The starting design is a 64-residue helical minibinder that lays its third helix across an arginine-rich face of RNA 2',3'-cyclic phosphodiesterase from Pigmentiphaga litoralis.

Target: MSDQSLSDQSAHQPSVSHQPEPGQAATPAWHRCFLALAPDLPTRTTLAAYRTPPRAQATLFDDLHLTLAFLGGLTQQQAEHLAGALPGLAAPAIDLAALPFDGLERWPEGDAPRVLVATYRVPPLLAGLVEDVQQLVSSAGLPVDPRPFRAHITLARYRRRATVTIDVAGVPTQVSDPPLGPPPACRLPPARFTHLALYTRSEAPGGPRYRVLAHVPLKAGLA

Starting design: MPSPETWTNELLASNNLPEARAFFREQLERLRGSPAAQRVLRQIYRQFMEEEAELEAEEEALGI

This is the structural model for those sequences.
């Protein structure tokens, strides 16, 4: 009987090895994970109905979210640790007020944007949640994004390059996209959220891009 | 037989990569006996996958 994981784990806490033990390999079980706020039904309905800009694919109703932290690949153990921490993260953020809309932006700026986003103001309660998320991410041994937090919901994704059209003879025909104009002036309602969630990339065909691994409510008295 | 523009539009309308991959495999199978058409479809799919990889890298860089 060689149950080294039980005996070795408790005896060797003080030093951090650069080589992972079996069962803690660097190979992720989950890909493109992130922590996010899930919008309520009226917010999702409004944002999903936003007219898709040219050369863009709209974010699906079930994929709308406000990202708190991108996590990347997670092992099963990291995902379970983060999922177990969600109630403690959510407790100070219960009854988070609706976020006022700031405007539409294309990111990155310039003539080759990748996303169209709705941006929102960050009240103190949300700022506190973001700080708590960053502490959790760091304590899990994951990198923390050093950039200032920007509250946003991605409405659509752009193609960075012109789509190459190929005729039936196999000769490529390059089509250059025209420049985009400024984003339309618009006023969207404040965004409201029901859950704090851990997401991963979906591997199921024909569904949304993301799968919820775990979530907890942000409203008192709601399940 | 669908045109290259139809293949491109179906890939771009896919909700996720598994759907796009399933469409590609299905179309490739329907083109058995048409190596020239298969070659065009493979090139269109490769270009689509390269753009999707770039989008994923940019989303990661943006933290979204």
């Amino acid at each position: 009987m060689s149950d080294q994981s039980l005996s070795d784990q408790s005896a060797h806490q003080p030093s951090v090895s650069h080589q992972p033990e079996p069962g803690q390999a660097a190979t992720p079980a989950w890909h493109r994970c992130f922590l996010a706020l899930a919008p309520d039904l009226p917010t999702r309905t409004t944002l999903a109905a936003y007219r898709t800009p040219p050369r863009a694919q709209a974010t699906l109703f079930d994929d709308l979210h406000l990202t708190l932290a991108f996590l990347g690949g997670l092992t099963q153990q990291q995902a379970e640790h983060l999922a177990g921490a969600l109630p403690g993260l959510a407790a100070p953020a219960i009854d988070l007020a609706a976020l006022p809309f700031d405007g539409l932006e294309r990111w990155p700026e310039g003539d080759a944007p990748r996303v169209l986003v709705a941006t929102y103001r960050v009240p103190p309660l949300l700022a506190g949640l973001v700080e708590d998320v960053q502490q959790l991410v760091s304590s899990a041994g994951l990198p923390v994004d050093p950039r200032p937090f920007r509250a946003h919901i991605t409405l659509a994704r752009y193609r960075r390059r012109a789509t190459v059209t190929i005729d039936v003879a196999g000769v490529p025909t390059q089509v250059s996209d025209p420049p985009l104009g400024p984003p339309p002036a618009c006023r969207l309602p404040p965004a409201r959220f029901t859950h704090l969630a851990l997401y991963t990339r979906s591997e199921a065909p024909g569904g949304p891009r993301y799968r919820v691994l775990a979530h907890v409510p942000l409203k008192a008295g709601l399940a | 037989m669908p045109s290259p523009e139809t293949w491109t539009n179906e890939l771009l309308a896919s909700n996720n990569l598994p759907e796009a991959r399933a469409f590609f495999r299905e179309q490739l199978e329907r083109l058995r006996g048409s190596p020239a058409a298969q070659r065009v479809l493979r090139q269109i799919y490769r270009q689509f996958m390269e753009e999707e990889a770039e989008l994923e890298a940019e989303e990661e860089a943006l933290g979204i």

All structures and binding outcomes here come from computer predictions of the interface, with nothing measured at the bench.

On helix 3, the binder's E52, E56, E58 and E59 form salt bridges with target arginines. Beyond them, L62 rests on the target's W107 and P108, and I64 on its V115 and H152. Elsewhere, the binder's N16, P18 and E19 meet the target loop running from E203 to P208. Each mutant is made from the working design, the best binder so far, and compared with it.

The mutant carrying E52D and E58M scores below the starting design. Beforehand, E52 pairs with the target's R157, R159 and R209, while E58 lies against its R114 and pairs with R160. The mutant cannot be placed reliably. Shortening one acid or removing the other could be responsible.

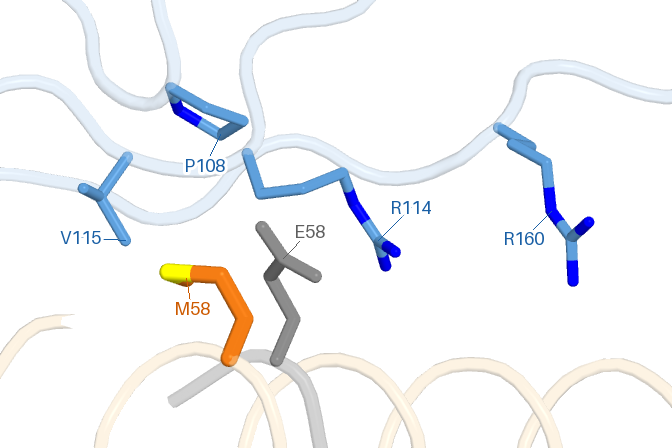
Close-up of E58M, with the old side chain gray, the new one orange and target residues P108, R114, V115 and R160 blue. These views use one predicted model apiece and draw its polar contacts as dashes; the text goes by what most predictions agree on, which may be fewer bonds.

With P18L, predicted binding is reduced. The proline, early in helix 2, sits against the target's E203, A204 and P205, and no dependable pose emerges with leucine. The longer side chain may fit this loop less well than the compact ring.

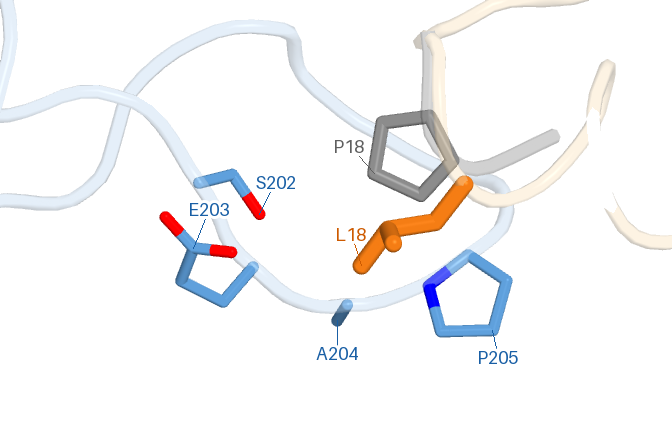
P18L beside target residues S202, E203, A204 and P205.

Q47Y together with E59N ranks far worse. In helix 3 of the working design, Q47 touches the target's V164, and E59 bridges its R32 and R157. The mutant's placement is uncertain. Losing the charge between those arginines is a plausible cause, though the bulky tyrosine may contribute.

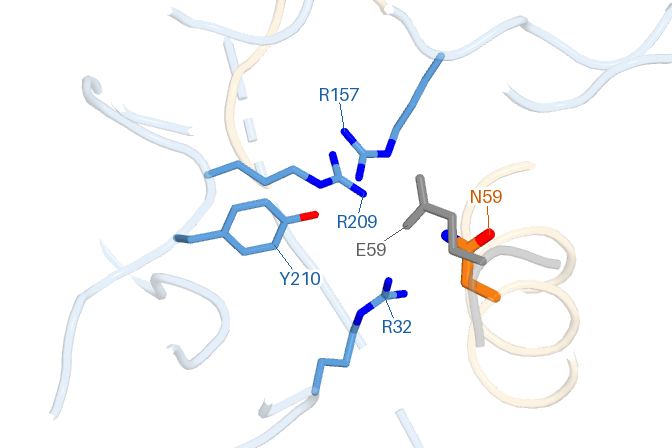
E59N with target residues R32, R157, R209 and Y210.

Computed binding goes down with P18D. The complex is too uncertain to show what replaces proline's contacts with the target loop. Aspartate is small, but it lacks the ring's nonpolar surface and might be repelled by the target's E203.

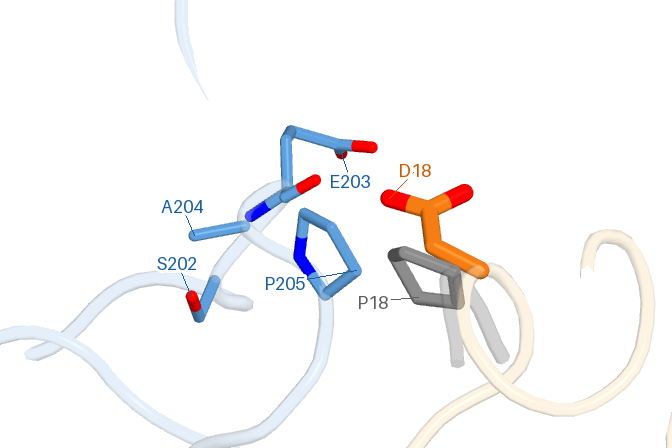
P18D next to the target loop from S202 to P205.

E51L leaves predicted binding about unchanged and is not kept. On helix 3, E51 hydrogen-bonds to the backbone of the target's R160, whereas leucine only grazes R160, T163 and V164. The binder's E59 gains a salt bridge to target R114, and L12 loses its backbone hydrogen bond to target R159, so gains and losses may cancel.

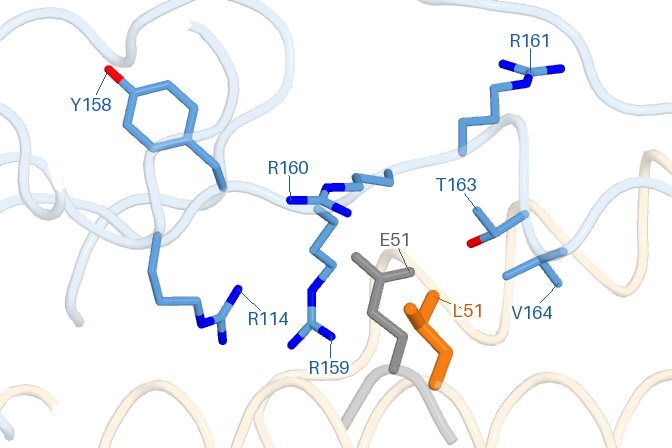
E51L among target residues including R114, R160, T163 and V164.

The pair P18V and L55F scores about level with the working design, which stays. Valine keeps only the target's P205 among proline's partners. On helix 3, phenylalanine retains leucine's contact with target R157 and exchanges R114 for V115, while the binder's L12 and S14 lose backbone hydrogen bonds. Compact valine may be tolerated at 18, or L55F may offset its cost.

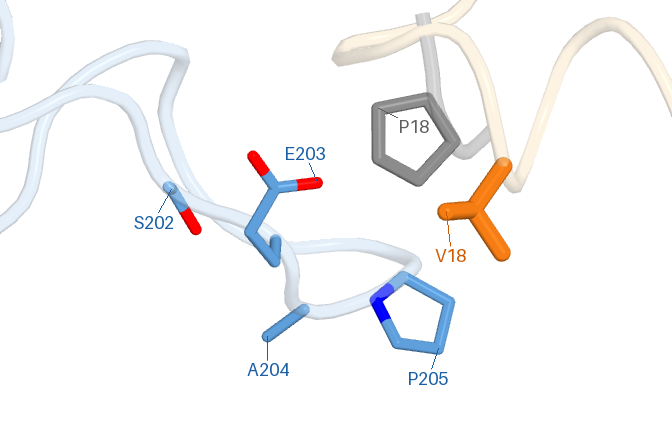
P18V with target residues S202 through P205.

When N16W and E60A are combined, the modelled interaction gets weaker. The binder's loop residue N16 hydrogen-bonds to the target backbone at A204, G207 and P208, and E60, on helix 3, leans on target F70. No clear pose results for the mutant. Tryptophan probably cannot reproduce the small amide's bonds, but alanine's shorter reach could also matter.

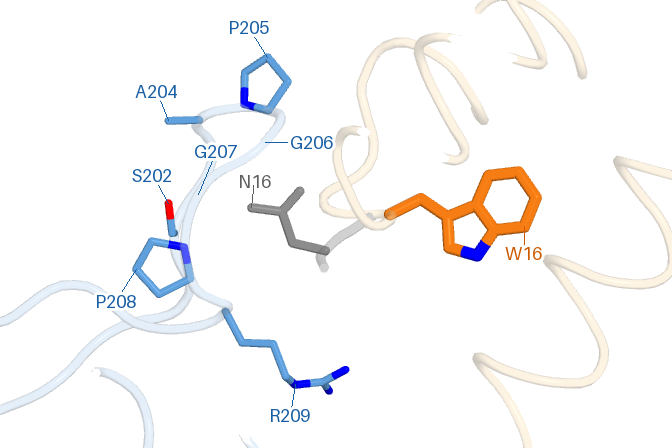
N16W, with the mutant laid onto the earlier design's pose, beside target residues including A204, G207 and P208.

Q47E ranks better and becomes the working design. Glutamine lies against the target's V164, but glutamate finds no lasting partner, and the binder's E56 loses a backbone hydrogen bond to target R32. These contacts do not explain the gain. Extra negative charge may simply suit so basic a surface.

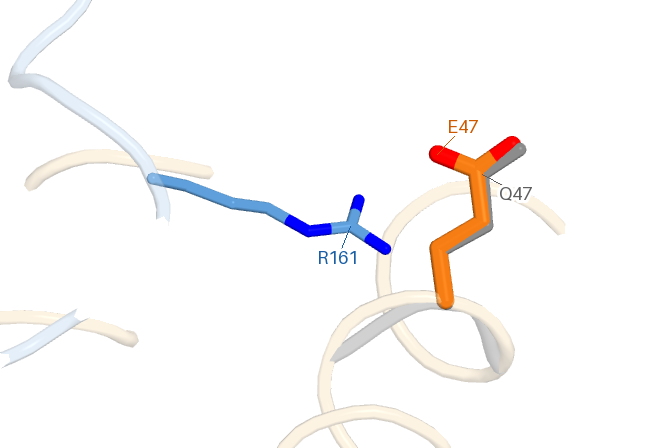
Q47E near target R161, with the old binder laid onto the new pose.

Predicted binding is improved by E51D, which is carried forward. Aspartate preserves the hydrogen bond to the backbone of target R160, nestles against that residue and adds salt bridges to R114, R159 and R160. The binder's N9, N15 and E47 also gain contacts, although E58 gives up its bridge to target R160. Since the charge is the same and leucine makes little difference here, the shorter side chain seems to position the carboxylate better.

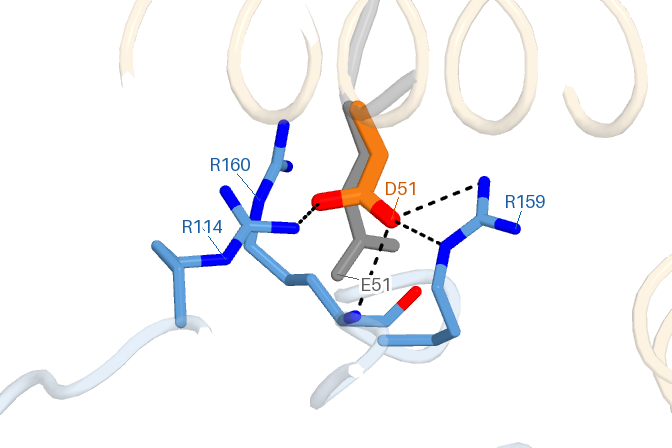
E51D with target residues R114, R159 and R160, the old binder laid onto the new pose.

N15H with E19T scores above the working design, and both replacements are kept. In the binder's loop, histidine stays against the target's L60 but drops asparagine's hydrogen bond to the backbone of target G206. On helix 2, threonine now bonds to that backbone, where glutamate only rests on P205 and G206. A short hydroxyl side chain may suit this loop, though neither replacement is tested alone.

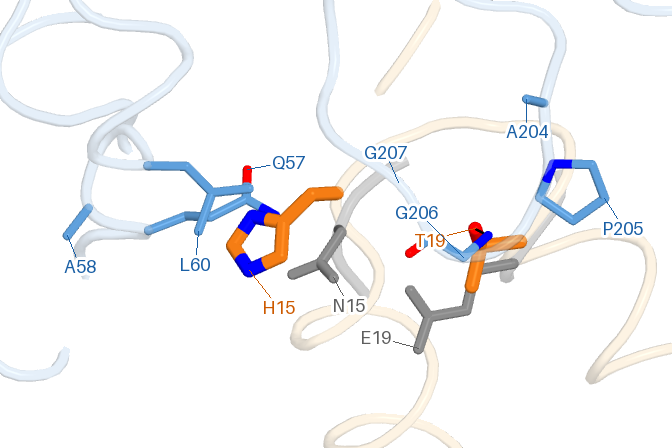
N15H and E19T with target residues including Q57, L60, P205 and G206.

L62Y lowers computed binding. At the end of helix 3, tyrosine meets the target's W107 and P108 as leucine does, but the backbone hydrogen bond to target R150 disappears. The binder's P4, N9 and E58 lose contacts while E59 and G63 gain some, suggesting that the larger ring shifts how the binder sits.

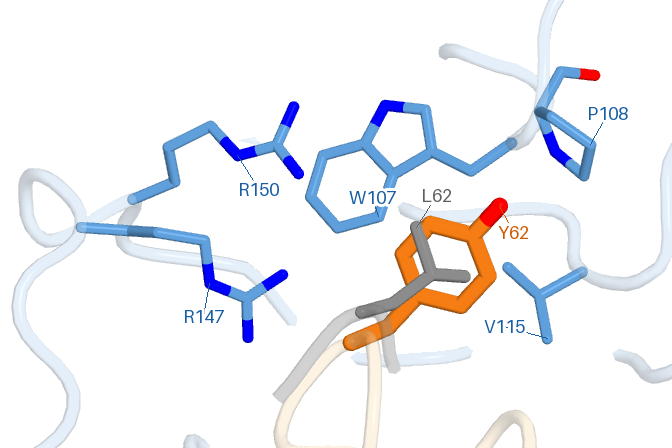
L62Y amid target residues W107, P108, V115, R147 and R150.

The modelled interaction gets much weaker with E52K. In the working design, E52 pairs with the target's R159 and R209, and with lysine there is no trustworthy pose. Reversing the charge probably turns attraction into repulsion. Alongside the earlier mutant containing E52D, this suggests that charge matters here, and possibly reach too.

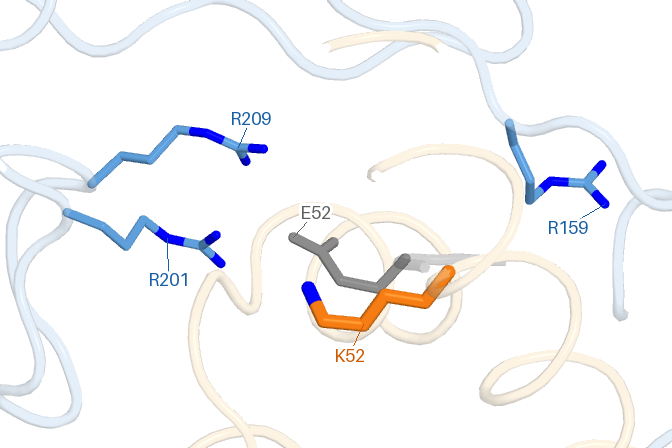
E52K with target residues R159, R201 and R209.

H15F plus E58I scores far below the working design. H15 normally touches the target's L60, and E58 its P108 and R114, but the mutant's contacts are unresolved. Both mutants with a hydrophobic residue at 58 fare poorly, hinting at a preference for acid near target R114, yet each carries another replacement.

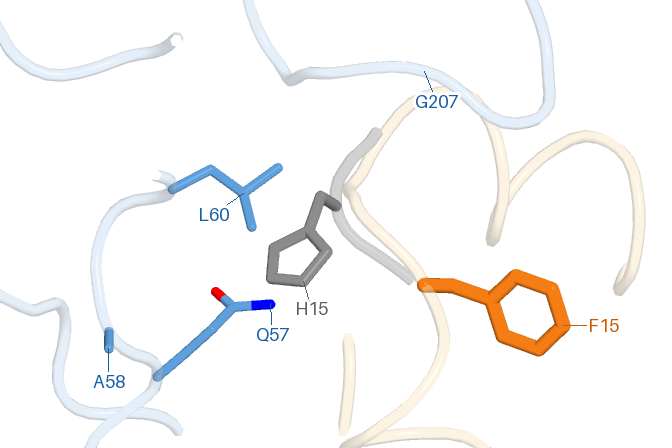
H15F, laid onto the earlier design's pose, with target residues Q57, A58, L60 and G207.

R25K ranks about the same, and arginine stays. Neither side chain at this helix 2 position holds a persistent contact with the target, so exchanging one positive residue for another presumably leaves the interface alone.

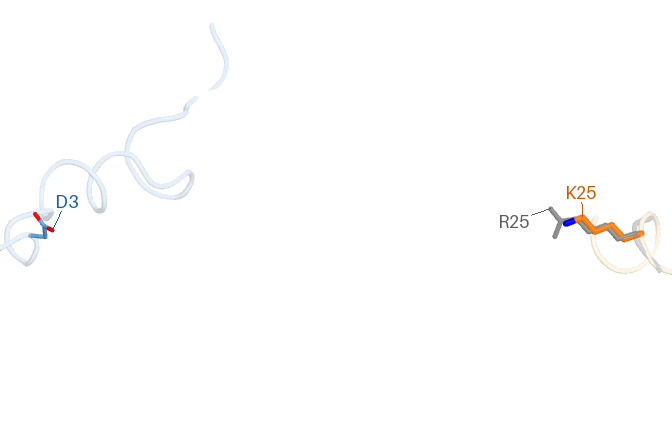
R25K with the target's D3.

E54V reduces predicted binding. This helix 3 glutamate forms a salt bridge with the target's R160, whereas valine merely brushes its R114. The binder's E52, E56 and E59 pick up contacts with target R201, while P4 and E58 lose packing. The new contacts apparently cannot make up for the missing bridge.

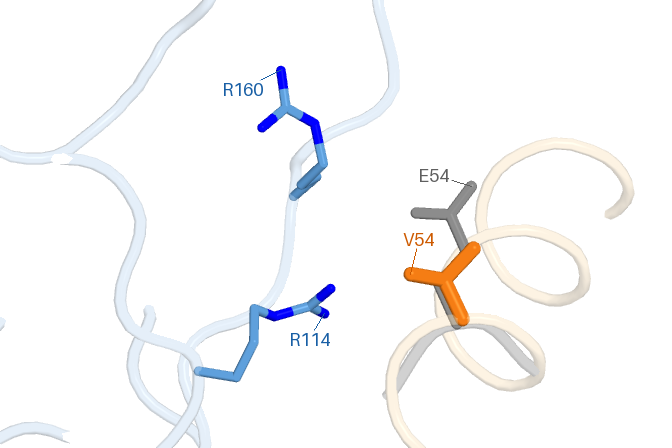
E54V beside target residues R114 and R160.

With S14D and T19V, computed binding drops sharply. S14, at the end of helix 1, has a backbone hydrogen bond to the target's Q57, which aspartate scarcely reaches. Valine resembles threonine in shape but lacks the hydroxyl, and the bond to target G206 goes. The binder's E47 also loses its bond to the backbone of target T163. The lost hydrogen bonds may explain the fall, but the replacements' shares cannot be separated.

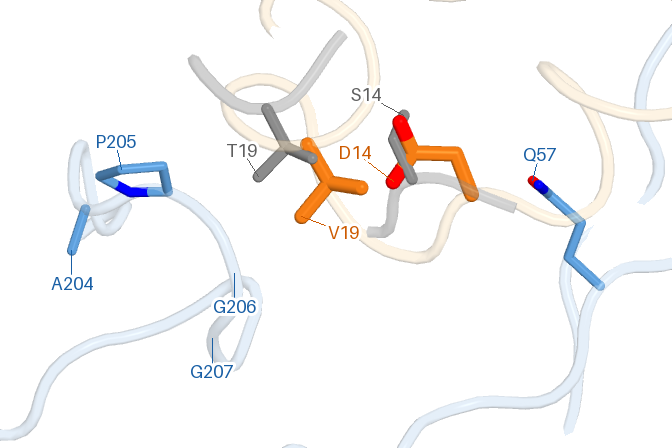
T19V and S14D with target Q57 and the target loop from A204 to G207.

With S14T and E56D, computed binding goes up, and both enter the working design. Threonine gives up the bond to the target's Q57 and only skims its G207. On helix 3, aspartate keeps glutamate's packing and backbone hydrogen bond with target R32 and adds salt bridges to R32, R201 and R209, although the binder's E59 loses its own bridge to R32. The new pairings offer a plausible explanation, but no mutant isolates them.

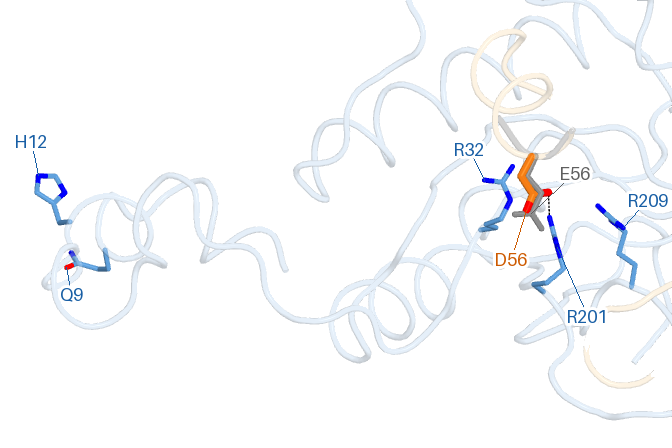
E56D among target residues including R32, R201 and R209.

The combination of E50F and E59M ranks far worse. On helix 3, E50 has no stable target partner, while E59 pairs with the target's R157. The mutant settles into no convincing pose. As with the pair containing E59N, losing that bridge may be costly, though phenylalanine also removes a negative charge.

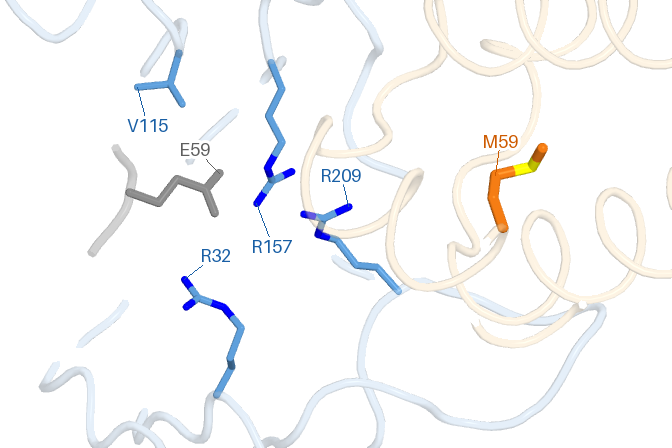
E59M, laid onto the earlier design's pose, with target residues R32, V115, R157 and R209.

The best design overall carries S14T, N15H, E19T, Q47E, E51D and E56D. It ranks far better than the start, and its interface is predicted with confidence.

Final design: MPSPETWTNELLATHNLPTARAFFREQLERLRGSPAAQRVLRQIYREFMEDEAELDAEEEALGI

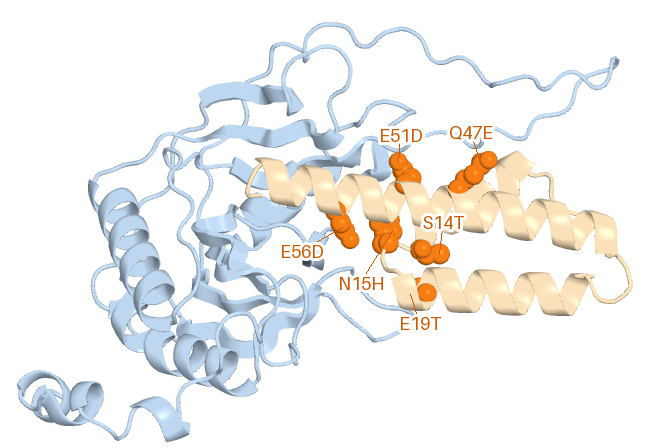
The whole final complex, with the target pale blue, the binder pale orange and side chains that differ from the start as orange spheres.

The predictions favor an acidic helix 3 matched to the target's arginines. Aspartate at binder position 51 is the clearest case, engaging target R114, R159 and R160. Single replacements also support glutamate at 47, 52 and 54, with E47 finally hydrogen-bonding to target T163. D56, E58 and E59 appear to suit the same basic face, on evidence from paired replacements only.

Along the target's E203 to P208 loop, the predictions favor a compact nonpolar residue such as proline at binder position 18 and, less certainly, small hydrogen-bonding side chains such as N16 and T19. Leucine at 62 is preferred to tyrosine against target W107 and P108. They argue against a positive charge at 52, leucine or aspartate at 18 and valine at 54. More tentatively, they disfavor removing the acids at 58 and 59 or putting hydrophobic side chains at 15, 16 and 19.